The target is a polymerase nucleotidyl transferase domain-containing protein from the Patescibacteria group.

Target sequence: MTSAVSDYIQQFVFNLRASRIPFSQVILFGSHAKGKTHAWSDLDLCVVSDVFGEDFQKETILLTKLLPKGDMPVDIIPYSINSFSDKYDPLAKEIRETGVLVS

Starting nanobody, numbered sequentially along the chain: EVQLVESGGGLVQAGGSLRLSCAASGRTSDINVMGWFRQAPGKERTFVARIEWALGRTYYADSVKGRFTISRDNAKNTVYLQMNSLKPEDTAIYYCAAKEYSRTPRFQEYWGQGTQVTVSS

Backbone model:
């Protein structure tokens, strides 16, 4: 992880704390998984919080508004604590197994 | 389901301009992001530009920054790519793509049929 990526993520975490949205984890996971020929994003972030789970679209928009300005396309995915622990959710499993906890 | 239809491709001399359009139909309320990719002969499809549907934030590949502009008209469910200062290396099939709000993005992507852009020197 480059210092520019680390700085970007730390600014996002700062924005998240300033927004007073409670969260238990912020996890970097990878668009580096498997060879990609049409990547949409340079980074993928997951935010785990008990306040998520009601409306995935609204929660995604809320988190996206907190991303730092810049030229880097970032995708961000909300999970509730319960849905993140679901052993039958393939994406949650991938994030738990291969992701990097960044806050 | 979302269907995407591109238009506006064609033949243009280097230095010229074209405007591509991509109309989305079907279940468009779930669209998170739309964008353009291109595929030159014998090469892999590569990212060109994307626009976030709700927030309107835009991103560009380095090779097109300053020359291409992506925009949207949410009332028409349409995305545009204004291509200025075209170069022969911009010659490609241009594909419109959309991604829904999804935890499995590869399975929730939609692609148009593509429109040919040919830039002659």
């Amino acid at each position: 992880m480059t210092s520019a990526v680390s700085d970007y993520i730390q600014q996002f975490v700062f924005n998240l704390r300033a927004s007073r949205i409670p969260f238990s984890q912020v996890i970097l996971f990878g668009s580096h998984a498997k060879g990609k020929t049409h990547a949409w994003s340079d980074l993928d972030l997951c935010v785990v919080s008990d306040v998520f789970g009601e409306d995935f679209q609204k929660e995604t928009i809320l988190l996206t508004k907190l991303l730092p300005k810049g030229d880097m396309p970032v995708d961000i995915i909300p999970y509730s604590i319960n849905s993140f622990s679901d052993k039958y959710d393939p994406l949650a499993k991938e994030i738990r197994e291969t992701g990097v906890l960044v806050s | 389901e979302v269907q995407l239809v591109e238009s506006g491709g064609g033949l243009v001399q280097a230095g010229g301009s074209l405007r591509l359009s991509c109309a989305a139909s079907g279940r468009t309320s779930d669209i998170n992001v739309m964008g353009w990719f291109r595929q030159a002969p014998g090469k892999e499809r590569t990212f060109v530009a994307r626009i976030e549907w709700a927030l309107g934030r835009t991103y560009y590949a380095d090779s097109v920054k300053g020359r291409f502009t992506i925009s949207r008209d949410n009332a028409k469910n349409t995305v545009y790519l204004q291509m200025n200062s075209l170069k022969p290396e911009d010659t490609a099939i241009y594909y419109c793509a959309a991604k829904e709000y999804s935890r499995t993005p590869r399975f929730q992507e939609y692609w148009g049929q593509g429109t040919q852009v040919t830039v002659s020197s």

All structures and binding outcomes here are computed predictions, not measurements.

The first mutant combines S29T and R50K, and is predicted to weaken binding. In CDR2, R50 lies against target W40 and P73, hydrogen-bonds to the W40 backbone and forms a salt bridge with target D75. Lysine keeps the salt bridge and W40 contact but leaves P73, and its hydrogen bond goes to the target's V74 backbone instead. Arginine's broad, flat tip may fit better, although the threonine in CDR1, still only grazing target Q57, could contribute. The starting design remains the parent.

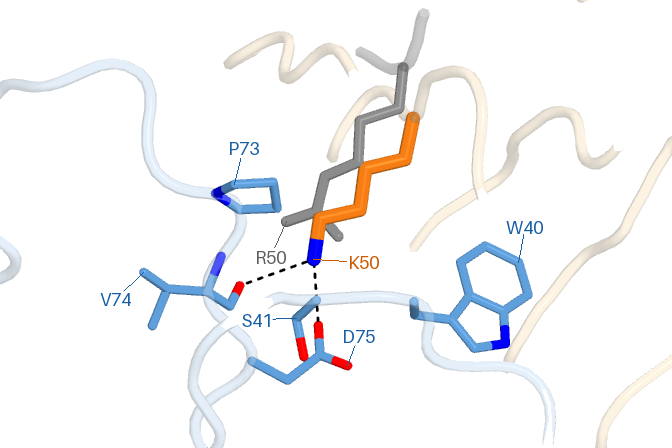
R50K beside target W40, P73, V74 and D75, with the old side chain gray, the new one orange and target residues blue. The close-ups each come from a single predicted structure, whose polar contacts are dashed; the text follows the consensus of the predictions, so the two can differ.

R57I with E109F is expected to leave binding about the same. Isoleucine in CDR2 gives up the arginine's hydrogen bond to the backbone of target T64. In CDR3, phenylalanine trades a hydrogen bond to target W40 for packing against W40 and H38. The effects may cancel or both be small, and neither change is kept.

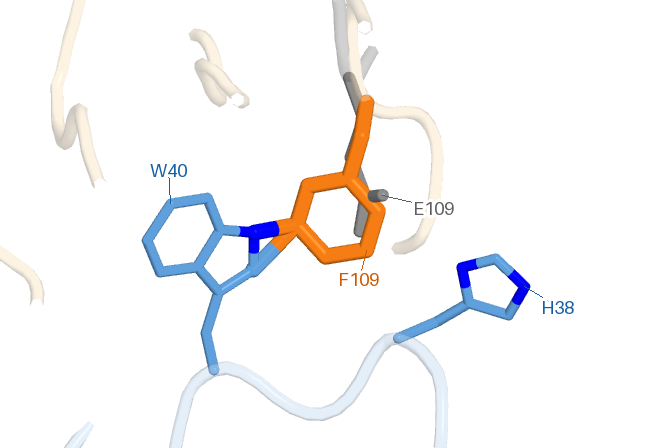
E109F with target H38 and W40.

D30S, alone in CDR1, is predicted to strengthen binding. Aspartate and serine both merely brush target Q57, so the contacts do not explain the gain. This mutant becomes the parent.

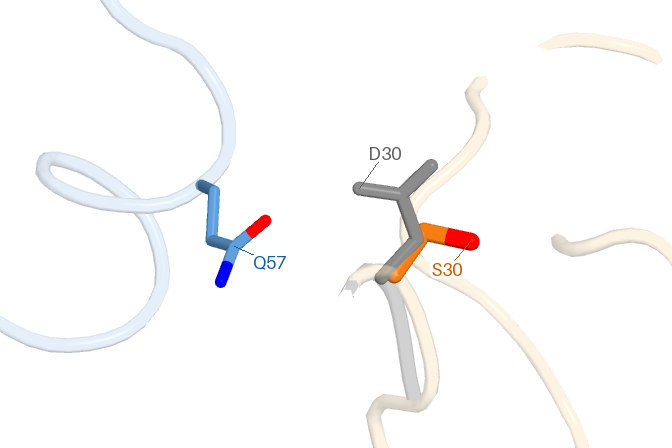
D30S near target Q57.

Adding N32Y and Y101F is expected to help. N32 in CDR1 has no lasting contact, whereas tyrosine reaches target D75, lying against it and donating a hydrogen bond. In CDR3, F101 keeps the tyrosine's contacts with Q57, T60 and I61 on a target helix, though not with F56. Binder R106 also settles against target F56 and Y79, hydrogen-bonding to the latter. The new link to D75 is a plausible cause, but the changes cannot be separated, and both are carried forward.

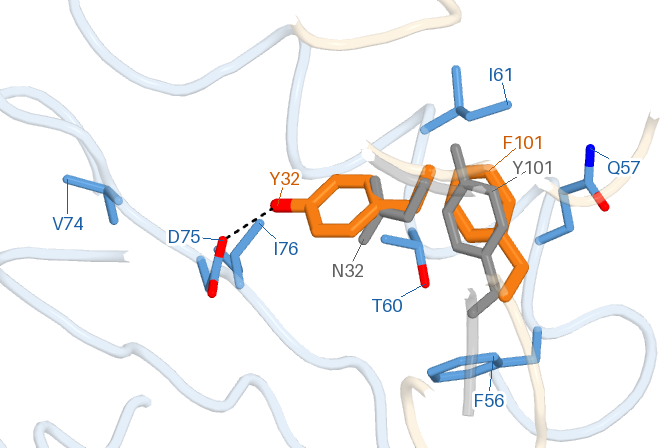
Y101F and N32Y among target F56, Q57, T60, I61 and D75.

Y32F together with A97V is predicted to weaken binding sharply. Without the hydroxyl, F32 rests on target D75 and I77 but cannot hydrogen-bond. At the base of CDR3, A97 sits against target W40, while the branched valine hardly meets it. The nanobody shifts, and its F101 leaves target Q57 and T60. The missing hydroxyl, the extra bulk or both could be responsible, and the parent stays.

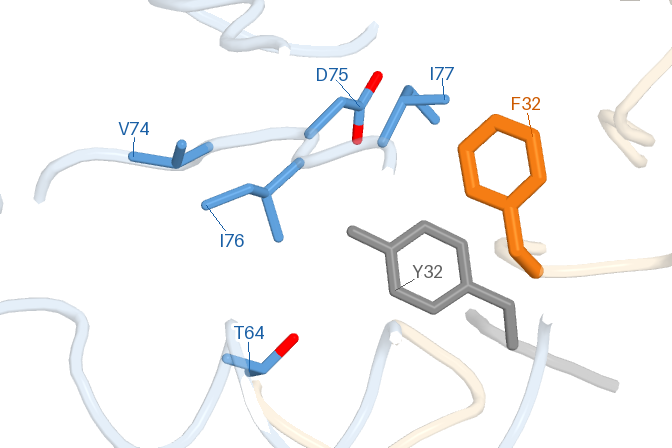
Y32F with target T64, D75 and I77.

The next mutant, Y32I with S102W, is expected to hurt. Isoleucine touches target F56 and D75, again without the hydrogen bond. S102 in CDR3 only skims target F56, and tryptophan finds no stable partner. The pose moves and binder F101 again loses Q57 and T60, suggesting that Y32 helps hold the loops in register. Both changes are dropped.

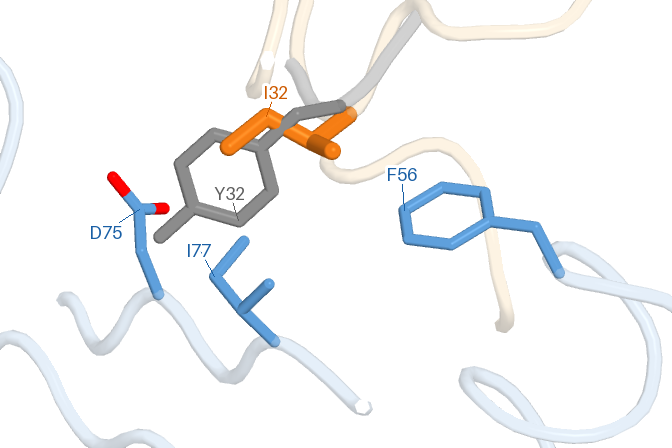
Y32I near target F56, D75 and I77, with the old binder overlaid on the new pose.

A large loss of binding is predicted for M34Y with R57F. Phenylalanine forfeits the hydrogen bond to target T64 and makes no lasting contact. Position 34 in CDR1 has little to do with target W40 either way, but it normally points into the nanobody core, where tyrosine could be disruptive. Since the earlier mutant containing R57I loses the same bond at no net cost, that bond alone seems an unlikely explanation. The parent is retained.

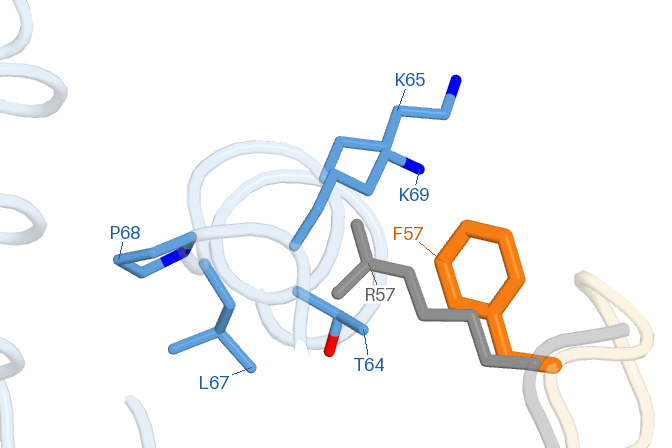
R57F beside target T64, K65 and L67.

K99E and R106T, both in CDR3, are together expected to weaken binding. K99 lies along target W40 and pairs with target D75. Glutamate finds a salt bridge to target K36, but places negative charge near D75. Threonine loses everything R106 provides in the parent: packing on target F56, Y79 and L91, the hydrogen bond to Y79 and a salt bridge to D89. Either change could be costly, and neither is kept.

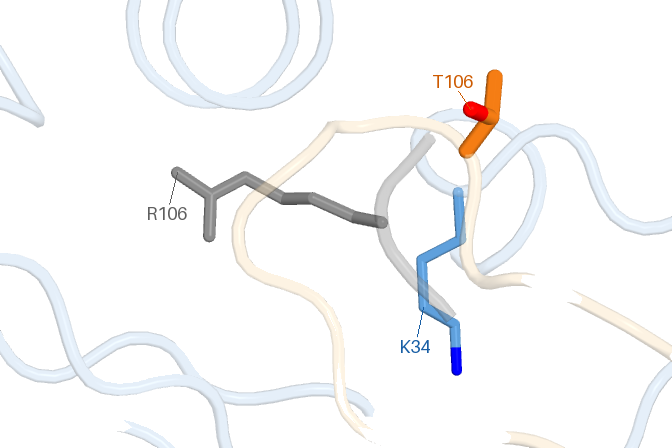
R106T with target K34, the old binder overlaid on the new pose.

On its own, G35R is predicted to hurt badly. This CDR1 glycine sits at the edge of target W40, and arginine ends up in marginal contact with target D42. As the nanobody repositions, its V33 leaves W40, F37 leaves target H38 and Y32 loses its hydrogen bond to target D75. Having no side chain here probably leaves room for the tryptophan, and the glycine stays.

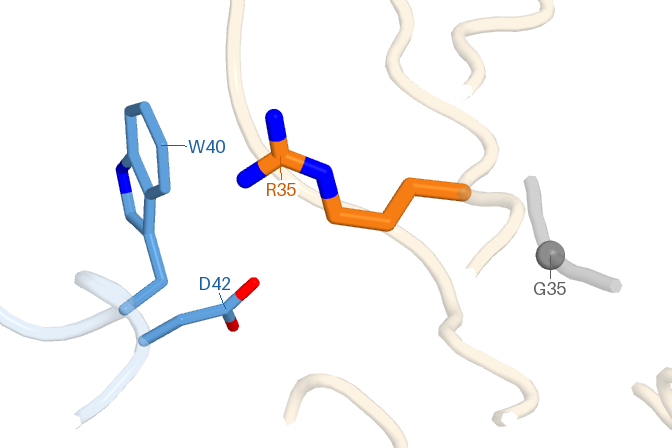
G35R near target W40 and D42.

A97F is expected to weaken binding greatly. Alanine fits against target W40, but with phenylalanine the model cannot place the nanobody reliably, so there are no new contacts to interpret. Crowding of W40 is a reasonable inference, consistent with the earlier mutant containing valine. The change is discarded.

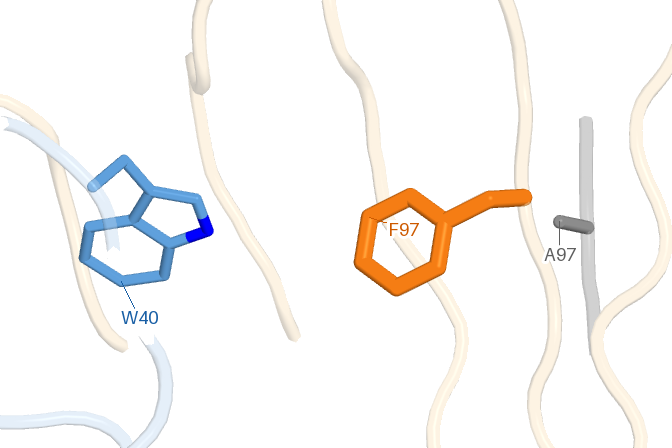
A97F beside target W40.

For F101M with S102G, the prediction is much weaker binding. Methionine contacts target F56 in place of the Q57, T60 and I61 surface covered by the ring, while glycine, like serine, only skims F56. Binder Y32 also loses its hydrogen bond to target D75. A flexible side chain next to a glycine may leave CDR3 too loose, and the parent stands.

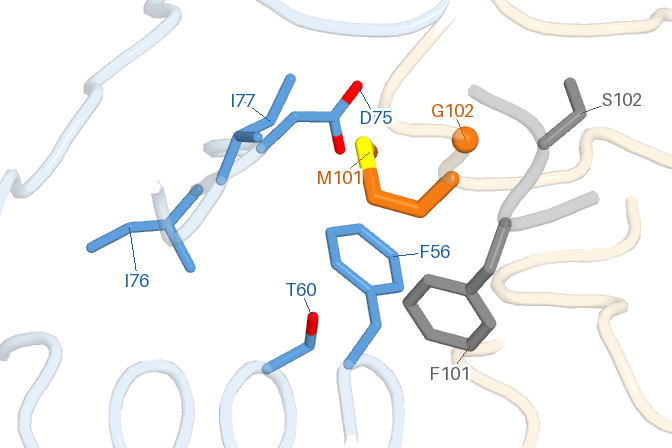
F101M and S102G near target F56, T60 and I77, with the old binder overlaid on the new pose.

Y59F paired with R106S is predicted to hurt. In CDR2, phenylalanine preserves the tyrosine's packing on the target's D71, M72 and P73 loop. Serine keeps only target L91 among the arginine's partners, and binder F107 comes away from target F56. The contacts point to the shortened residue 106, though it is never changed alone. Neither change is adopted.

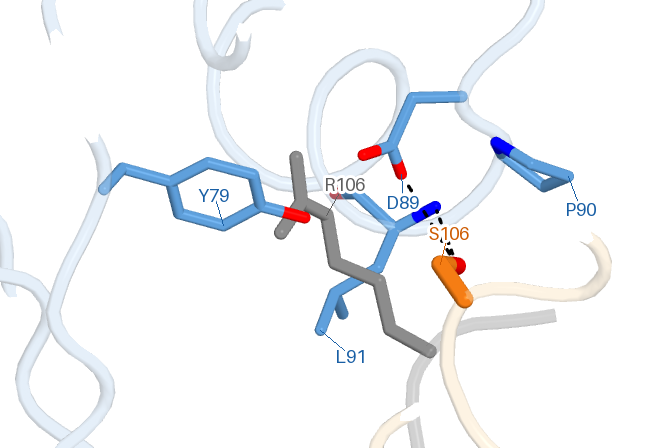
R106S with target Y79, D89 and L91, the old binder overlaid on the new pose.

Combining G35D and R103Y is expected to weaken binding severely. In the parent, R103 in CDR3 rests on target F56 and hydrogen-bonds to the target's G53 backbone. The mutant has no trustworthy pose, so blame cannot be assigned, but aspartate, like arginine before it, may crowd the space beside target W40. The parent is unchanged.

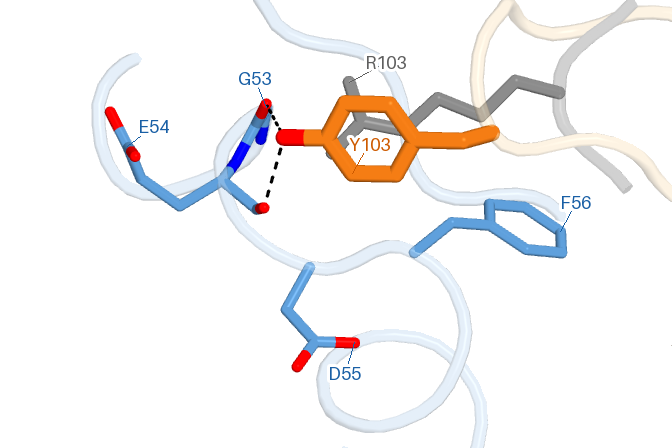
R103Y beside target G53, E54, D55 and F56.

E52D with Q108S is predicted to strengthen binding. Shortening residue 52 in CDR2 removes a glancing contact with target T64, and residue 108 in CDR3 has no persistent contact before or after. Elsewhere, binder R57 gains a hydrogen bond to the backbone of target L67, while R106 loses its bond to target Y79. The benefit may be indirect, as these contacts offer no clear explanation. This mutant is the new parent.

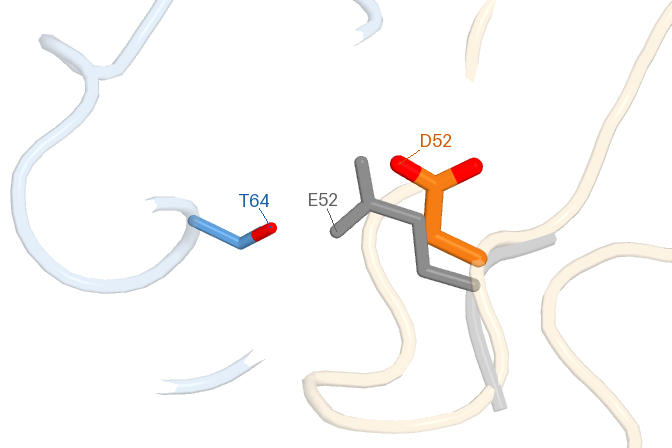
E52D near target T64.

Little difference in binding is expected from E100L and E109D in CDR3. Residue 100 stays clear of the target, and the shorter acid at 109 still hydrogen-bonds to target W40. New hydrogen bonds from the binder's S29 backbone to target Q57 and from R106 to target S83 bring no net gain, so the parent is kept.

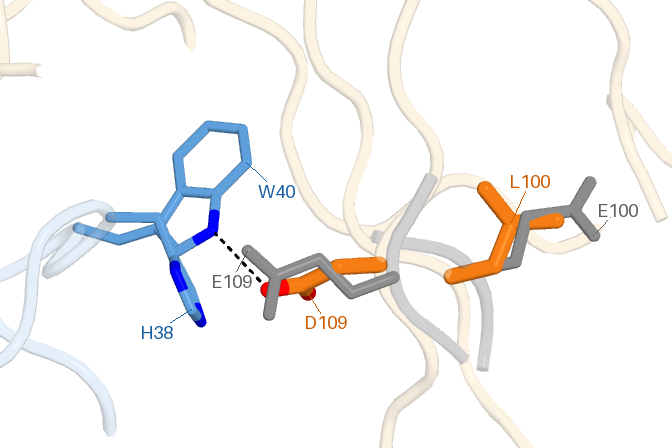
E109D and E100L with target H38 and W40.

Y59N alone is predicted to weaken binding substantially. Tyrosine spans target D71, M72 and P73, whereas asparagine reaches only P73. The pose shifts, breaking the hydrogen bonds from binder Y32 to target D75 and from R57 to target L67. Since phenylalanine preserves the packing, the ring appears to be what braces this side of the interface. The change is not kept.

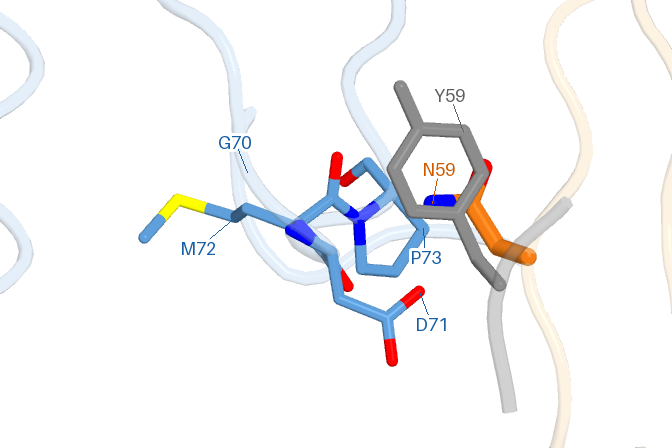
Y59N against target G70, D71, M72 and P73.

The best design carries D30S, N32Y, E52D, Y101F and Q108S. Its interface is confidently modelled, and it is predicted to bind far better than the start.

Final sequence: EVQLVESGGGLVQAGGSLRLSCAASGRTSSIYVMGWFRQAPGKERTFVARIDWALGRTYYADSVKGRFTISRDNAKNTVYLQMNSLKPEDTAIYYCAAKEFSRTPRFSEYWGQGTQVTVSS

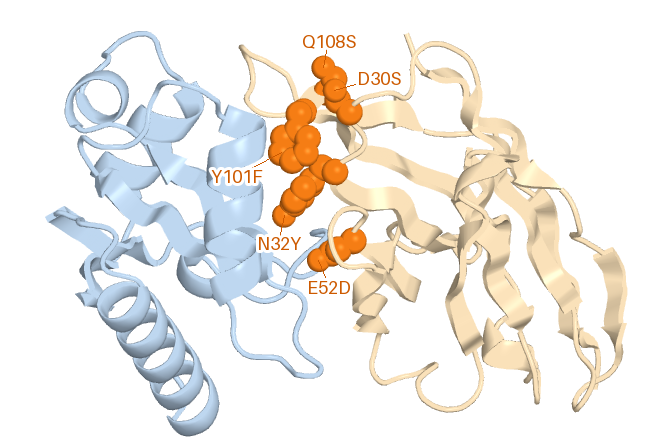
The final complex, with the target pale blue, the binder pale orange and side chains that differ from the start as orange spheres.

The predictions favor a binder that makes room for target W40 and surrounds target D75 with complementary groups. That means glycine at binder position 35 and alanine at 97, with V33 and framework F37 lining the tryptophan. R50 and K99 supply long, positive side chains that touch W40 and pair with D75, and Y32 adds a hydroxyl to the same acid. On the flanks, the predictions favor a ring at 59 against the target's D71 to P73 loop, a ring at 101 against the helix bearing F56, Q57 and T60, and R106 and F107 around target F56. Position 109 appears more forgiving, and modelled gains also come from smaller residues outside the main contacts. The changes to avoid are added bulk at 35 or 97 and loss of the ring at 59. On the less certain evidence of paired changes, the predictions also disfavor an acid at 99, lysine at 50, a short residue at 106 and loss of the hydroxyl at 32.